# A nanobody against an ABC-type transport auxiliary lipoprotein

A site built mostly from loops poses an awkward chemical problem. Aromatic and aliphatic side chains lie among charges and backbone groups, so a binder must cover greasy surface without stranding polar atoms that have lost their water. Here the site belonged to an ABC-type transport auxiliary lipoprotein component domain-containing protein from Alcaligenaceae, and the binder was a nanobody, numbered sequentially along its chain.

Target: MKMRSAFLVLTLALAGCGVGRVGTPPSVFDLGADLRPALQLPARAPIALAYTSVPALSDSGIIWRVGDSAAPKSYATYRWASSPSDLVRQRLTERLSRQGPVLGERVNGQTPQLQVQLQQFEQVFAPDGASSQGRVVLQAVLVNGHKVLGQTRIAVQAPAPTQDAAGGVAALRQATDDAADQLAQWLATALPSAG

Starting nanobody: QVQLQESGGGLVQAGGSLRLSCAGSGRLEDFDIVAWFRQAPGKEREFVSSIDWIDDITVYRDSVKGRFTIARDNAANAVYLQMNSLKPEDTAVYYCAAFDFERGRIYWGQGTQVTVSS

The predicted pose of the binder on its target:
């Protein structure tokens, strides 16, 4: 029995095409619509989001690597529609907003600030090439005034349905939504009980 | 498109050694990884070892670690699997595979038989 890699290649080509003609224009991906239901978490007061990412994630390349290799690579014919930094900022804002307002800057000194850094956003292939994961890592610190209320590192992985760029995109979409949900859950525990 | 050909299999007594070779009709260094798999009768194909052409990062199945060594030779356009301290449970057809993740393609060789007698 032979696994038919041609089936995966054909599926990927059709998924990436949208143009539908000869020639190979770059396929562009984003994280799609936010269709995952919100977590059942209590409503919360407004927070300010201070968001950054590591510099490599300000580029539109779709990053992949094999195992724990220190040699990240980018797909040659696929790109993100905007940088991973921007895509993740948007999704985090959307999903966190489901429990309460997320502000771009502090309105006053009473507004807690959630500081988030996107540290990893890539597809990681197993050494045998037969599987891969979308991996997302966030560092978060919650500050109010001069006090640190808590900090956490959120590291999530989701399986890729196919071992190519489209599979990595699907896995990263799921991992991003998982990371946003974990961040929302953590935030609910790190904030003081509202009055 | 790319054709892979394994060689170097055969019959060997337990404790012996064999060296498998994988040669390609195209440049093997153009792939993301090259790997060895094996399939014993009645079993599923299983991973043995892999090598990343750029960084020379190698990975081994636990059961062969310390006994098998994967290496590449760019000048010969080949990948080798040196198999030492062979055991009867290493008996299988060994396949070379080259992976192109950019295009979602895997190229398989036809396999070479390794038989380890007790």
């Amino acid at each position: 029995m032979k696994m038919r890699s041609a089936f995966l290649v054909l599926t990927l080509a059709l998924a990436g095409c949208g143009v539908g003609r000869v020639g190979t224009p770059p396929s562009v991906f984003d994280l799609g619509a936010d269709l995952r239901p919100a977590l059942q978490l209590p409503a919360r007061a407004p927070i300010a989001l201070a968001y950054t990412s590591v510099p490599a994630l300000s580029d539109s390349g779709i990053i992949w690597r094999v195992g724990d290799s220190a040699a990240p690579k980018s797909y040659a014919t696929y790109r993100w529609a905007s940088s991973p930094s921007d895509l993740v900022r948007q999704r985090l804002t959307e999903r966190l907003s489901r429990q309460g307002p997320v502000l771009g800057e502090r309105v006053n000194g009473q507004t807690p600030q959630l500081q988030v850094q996107l540290q990893q956003f890539e597809q990681v292939f197993a050494p045998d090439g037969a599987s891969s994961q979308g991996r997302v890592v966030l560092q978060a610190v919650l500050v109010n005034g001069h006090k640190v209320l808590g900090q956490t590192r959120i590291a999530v992985q989701a399986p890729a349905p196919t071992q190519d760029a489209a599979g990595g995109v699907a896995a990263l979409r799921q991992a991003t939504d998982d990371a946003a949900d974990q961040l929302a859950q953590w935030l609910a525990t790190a904030l003081p009980s509202a009055g | 498109q790319v054709q892979l050909q394994e060689s170097g299999g055969g019959l060997v007594q337990a404790g012996g050694s064999l060296r498998l070779s994988c040669a390609g009709s195209g440049r093997l260094e153009d792939f993301d990884i090259v790997a060895w798999f094996r399939q014993a009768p009645g079993k599923e194909r299983e991973f043995v070892s892999s090598i990343d052409w750029i960084d020379d990062i190698t990975v081994y199945r636990d059961s062969v670690k310390g006994r098998f060594t994967i290496a590449r030779d760019n000048a010969a356009n080949a990948v080798y699997l040196q198999m030492n301290s062979l055991k009867p449970e290493d008996t299988a057809v060994y396949y070379c595979a080259a992976f192109d993740f950019e295009r979602g393609r895997i190229y398989w060789g036809q396999g070479t038989q390794v038989t380890v007698s007790s």

Every structure and effect described here came from computational prediction, and none was measured. Each variant was made from the incumbent, the best design up to that point, and compared with it.

## The edges of CDR2 and CDR3

I57S scored far below the starting design. In CDR2, Ile57 had rested against the target's Ser69, and with serine there the complex could not be placed with confidence. That peripheral contact may have mattered in this background, though it seemed a small loss for so large an effect.

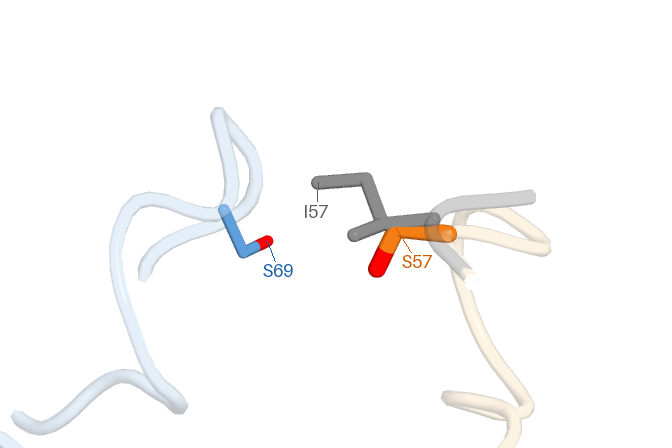
I57S beside target Ser69, with the old side chain gray, the new one orange and target residues blue. The close-ups each come from a single predicted structure, whose polar contacts are dashed; a bond that most other predictions lack is treated as absent in the text.

R105L was also strongly disfavored by the calculation. Arg105, in CDR3, had no persistent partner on the target, yet the leucine variant gave no reliable binding mode. The contacts offered no explanation.

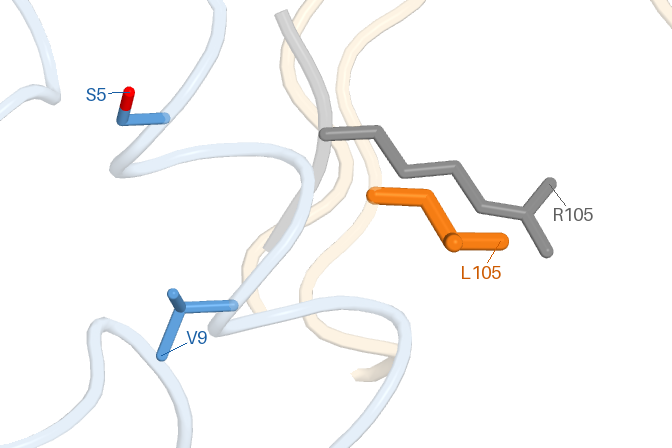
R105L, shown with target Ser5 and Val9.

## CDR2 facing Val66 and Lys73

D52L outperformed the starting design in silico by a wide margin and became the incumbent. The nanobody's Asp52 had formed a salt bridge with target Lys73, whereas leucine leaned against Val66 on a target strand. Nonpolar contact probably repaid more than an ion pair that cost the carboxylate some of its water. Lys73 also kept a partner, now Asp32 of CDR1.

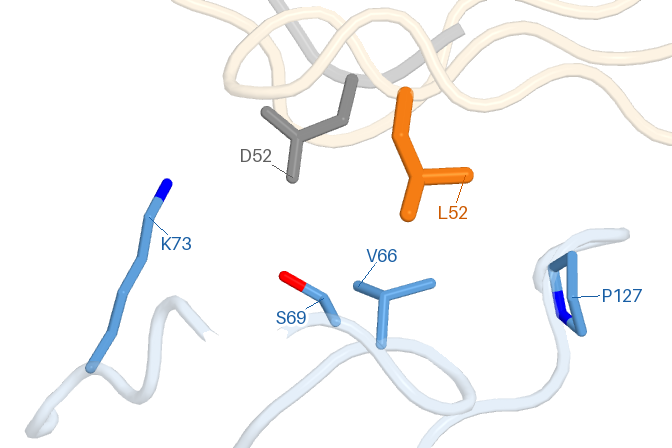
D52L among target Val66, Ser69, Lys73 and Pro127.

## CDR3 along the Tyr75 loop and Trp64

E102L was predicted to impair binding severely. The nanobody's Glu102 had lain along target Tyr75 and Ala76, hydrogen bonding to the backbone of Ala76 and Thr77 and to the Thr77 side chain. Leucine could make none of those side-chain hydrogen bonds, which probably explained why no dependable pose emerged.

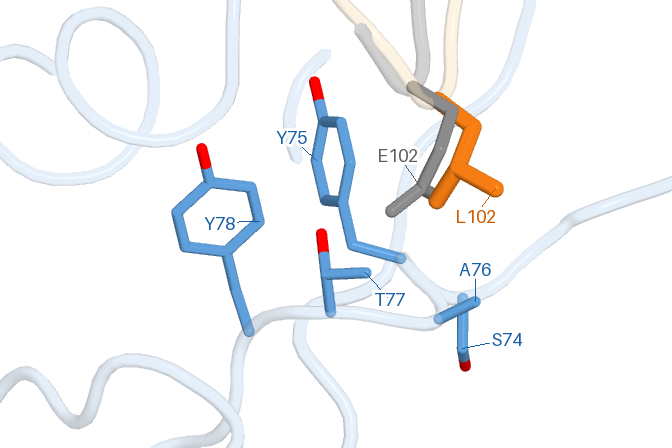
E102L laid onto the earlier design's pose, beside target residues Ser74 through Tyr78.

F101A scored above the incumbent and was carried forward with Leu52. In CDR3, Phe101 had touched target Trp64, Phe125 and Gly129, and alanine still reached both aromatic residues. Elsewhere, framework Phe37 gained contact with target Asp128, and Phe47 with Pro127. The nanobody's Asp55 gave up a hydrogen bond to Ser69 and replaced Asp32 as the partner of Lys73. Removing the ring may have let the whole nanobody settle more comfortably.

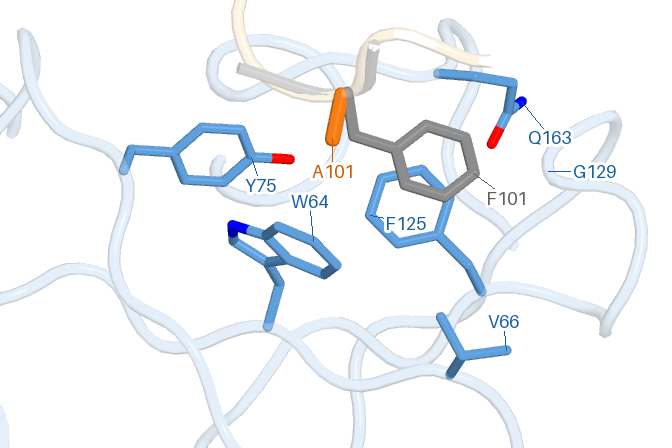
F101A with target Trp64, Val66, Tyr75, Phe125, Gly129 and Gln163.

## CDR1 and CDR3 around the Pro127 loop

I33L fell far below the new incumbent in the calculation. In CDR1, Ile33 had bridged target Val66 and Pro127. Leucine kept Val66 but met Asp128 in place of the proline, and the Lys73 salt bridge passed from Asp55 back to Asp32. Since the two side chains are isomers, shape was the likely issue, with isoleucine's β-branch fitting the space better.

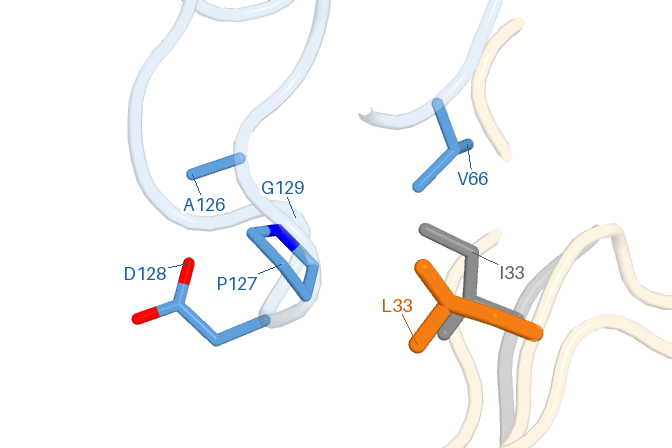
I33L beside target Val66 and residues Ala126 through Gly129.

F99N was heavily disfavored in silico. Phe99 of CDR3 had been seated against target Phe125, Gly129 and Gln163. The variant docked differently, with Asn99 touching target Leu103 and hydrogen bonding to the backbone of target Val102 and Gly104. Those bonds belonged to another binding mode, suggesting that the ring had helped hold the original one.

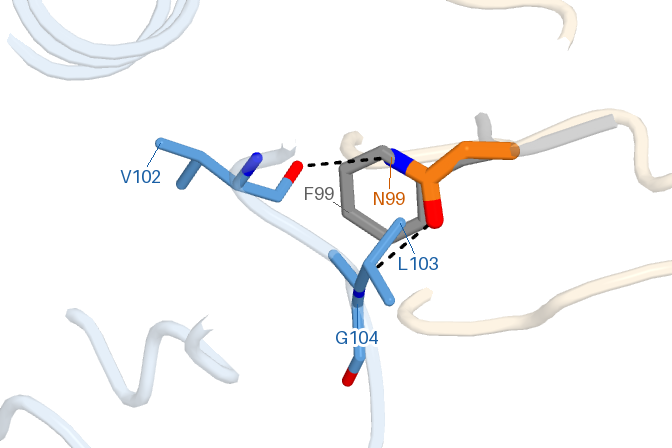
F99N with the old binder laid onto the new pose, near target Val102, Leu103 and Gly104.

F99Y, too, was predicted to destabilize the complex greatly. Tyrosine retained the ring, but no convincing arrangement survived. The space by target Phe125, Gly129 and Gln163 perhaps offered neither room nor a partner for the added hydroxyl.

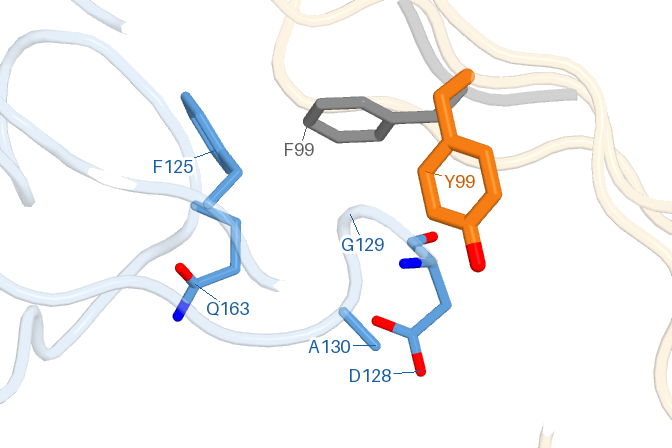
F99Y laid onto the earlier design's pose, with target Phe125, Asp128, Gly129, Ala130 and Gln163.

## CDR3 at Ala76 and Thr77

E102I underperformed badly in silico. In this incumbent, Glu102 ran along the target from Tyr75 to Tyr78 and retained its hydrogen bonds to Ala76 and Thr77. Isoleucine, like leucine, left the pose uncertain, consistent with this loop needing a polar partner.

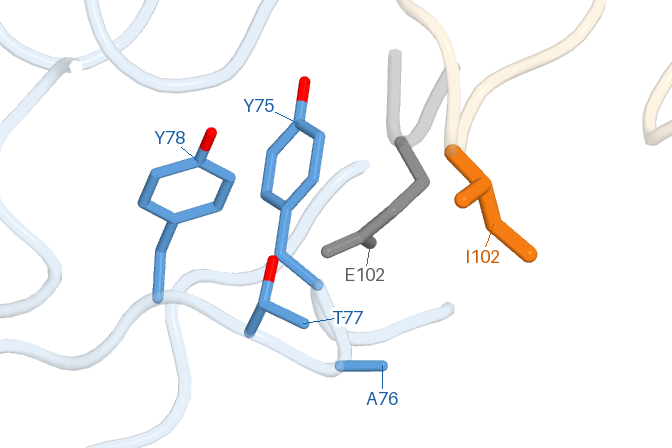
E102I laid onto the earlier design's pose, against target Tyr75, Ala76, Thr77 and Tyr78.

E102N likewise scored far below the incumbent. Asparagine still hydrogen bonded to the target's Ala76 backbone and to Thr77, but it lost the bond to the Thr77 backbone and the packing along the loop. Polarity alone was apparently insufficient. Glutamate's reach, its charge or both probably mattered, and these variants could not separate the two.

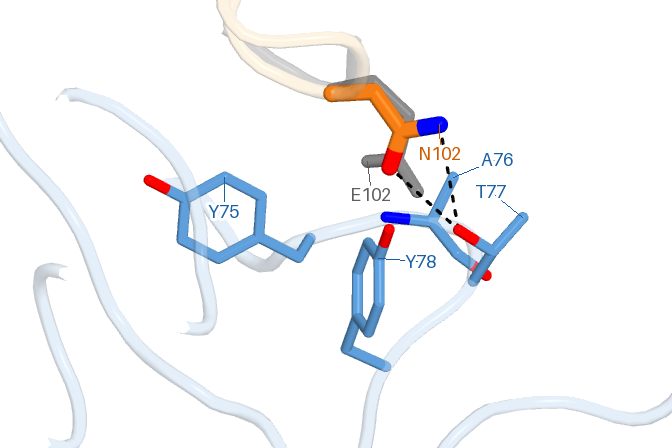
E102N beside target Tyr75, Ala76, Thr77 and Tyr78.

## CDR2 from Pro127 to Ser69

S50N was predicted to weaken binding sharply. The nanobody's Ser50 had hydrogen bonded to the backbone of target Pro127, and the asparagine variant found no well-defined pose. An amide can donate a hydrogen bond too, but its extra bulk may not have fitted so close to the loop.

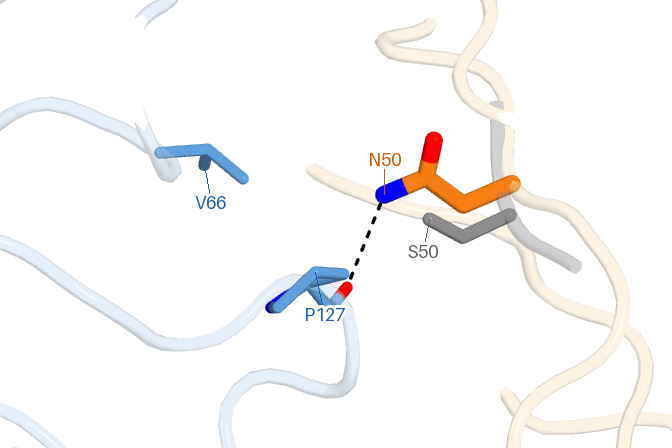
S50N near target Val66 and Pro127.

I57S, made this time alongside Leu52 and Ala101, was favored by the calculation and became the incumbent. Ile57 by now only grazed target Ser69 and Ala71, and serine made no lasting contact. Nearby, the nanobody's Ile54 gained contacts with Ala71 and Lys73, while Asp32 took over the Lys73 salt bridge from Asp55.

The same mutation had been very costly in the starting design. Perhaps the isoleucine became dispensable once the rest of the interface improved, and trimming it then let CDR2 reseat. Whether D52L, F101A or both enabled the reversal was not resolved.

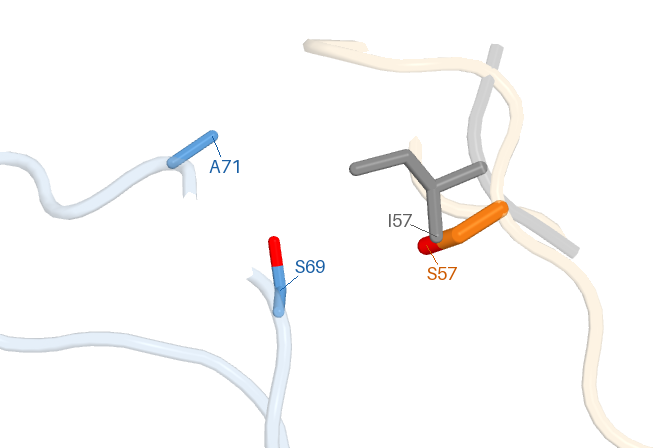
I57S beside target Ser69 and Ala71.

## CDR3 beside Phe125

A101S scored far below this incumbent. The nanobody's Ala101 had set its methyl group against target Trp64 and Phe125, and with serine the docking became unreliable. Both phenylalanine and alanine had been accommodated here, so the likely fault was a hydroxyl in nonpolar surroundings.

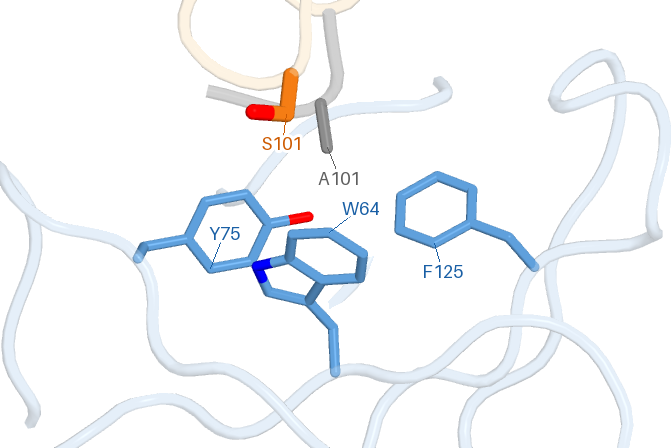
A101S laid onto the earlier design's pose, with target Trp64, Tyr75 and Phe125.

F99N, in the Ser57 background, underperformed in silico, though by a smaller margin than before. Contacts with target Phe125, Gly129 and Gln163 again gave way to a different pose, with Asn99 against target Leu103 and bonded to the backbone of Val102 and Gly104. The repeat supported a role for Phe99 in anchoring the nanobody.

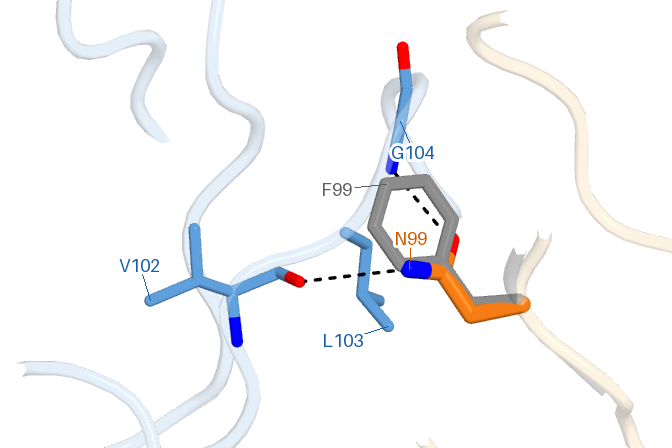
F99N in the Ser57 background, with the old binder laid onto the new pose near target Val102, Leu103 and Gly104.

## CDR2 against Val66

L52K was strongly disfavored by the calculation. It replaced the leucine resting on target Val66, and no trustworthy pose remained. Lysine would have brought a charge to a nonpolar contact, with possible repulsion from target Lys73 as well.

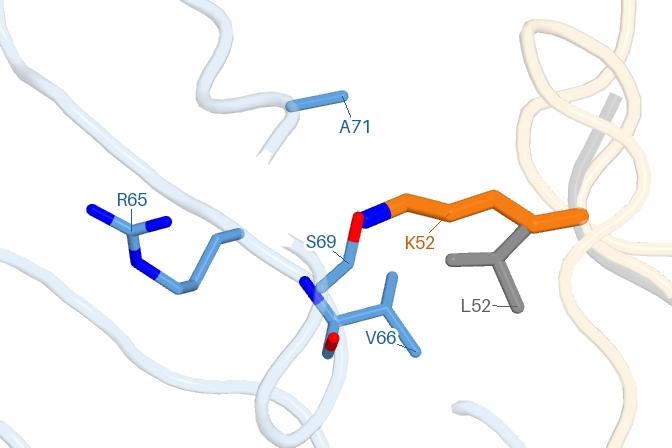
L52K laid onto the earlier design's pose, with target Arg65, Val66, Ser69 and Ala71.

L52D, which restored the original residue, was predicted to impair binding greatly. Leucine's contact with target Val66 was removed, and the complex could no longer be positioned reliably, although aspartate had paired with Lys73 in the starting design. With both charges faring poorly, hydrophobic contact seemed to be what this position rewarded.

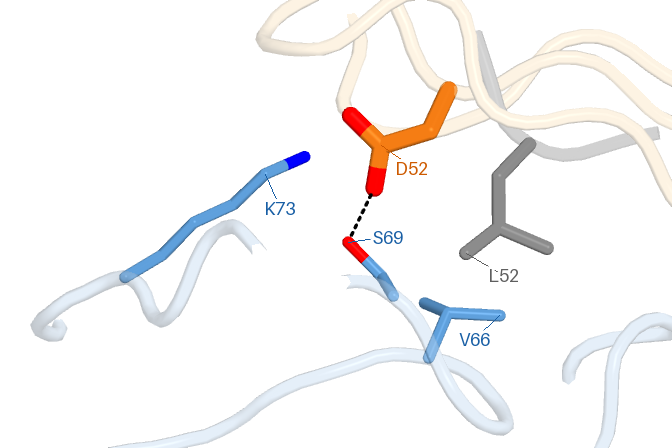
L52D with target Val66, Ser69 and Lys73.

## The interface as a whole

The best design carried D52L/I57S/F101A. It scored far above the starting nanobody, and its interface was predicted with confidence.

Final nanobody: QVQLQESGGGLVQAGGSLRLSCAGSGRLEDFDIVAWFRQAPGKEREFVSSILWIDDSTVYRDSVKGRFTIARDNAANAVYLQMNSLKPEDTAVYYCAAFDAERGRIYWGQGTQVTVSS

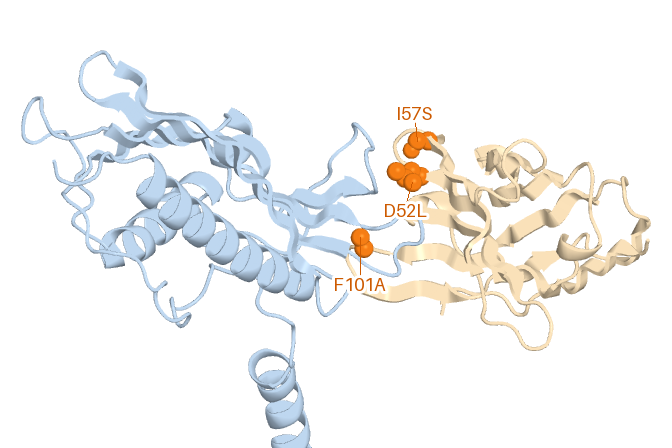
The final complex, with the target pale blue, the binder pale orange and side chains that differ from the start as orange spheres.

The predictions favored an interface carried by closely fitted nonpolar side chains: Leu52 on target Val66, Ile33 across Val66 and Pro127, Phe99 against Phe125, Gly129 and Gln163, and a small Ala101 beside Trp64 and Phe125. Framework Phe37 and Phe47 helped cover the Pro127 loop, though neither was varied.

The favored polar residues were equally specific: a compact Ser50 bonding to the target's Pro127 backbone, and a long, acidic Glu102 engaging Ala76 and Thr77. Target Lys73 could be paired from elsewhere, by Asp32 in the final design, and serine was preferred at 57 only in the improved background.

On the nanobody, the calculations argued against charge at 52, altered branching at 33, added polarity at 99 or 101, a larger residue at 50, and a shorter or nonpolar one at 102. They also favored keeping Arg105, even without a steady partner on the target.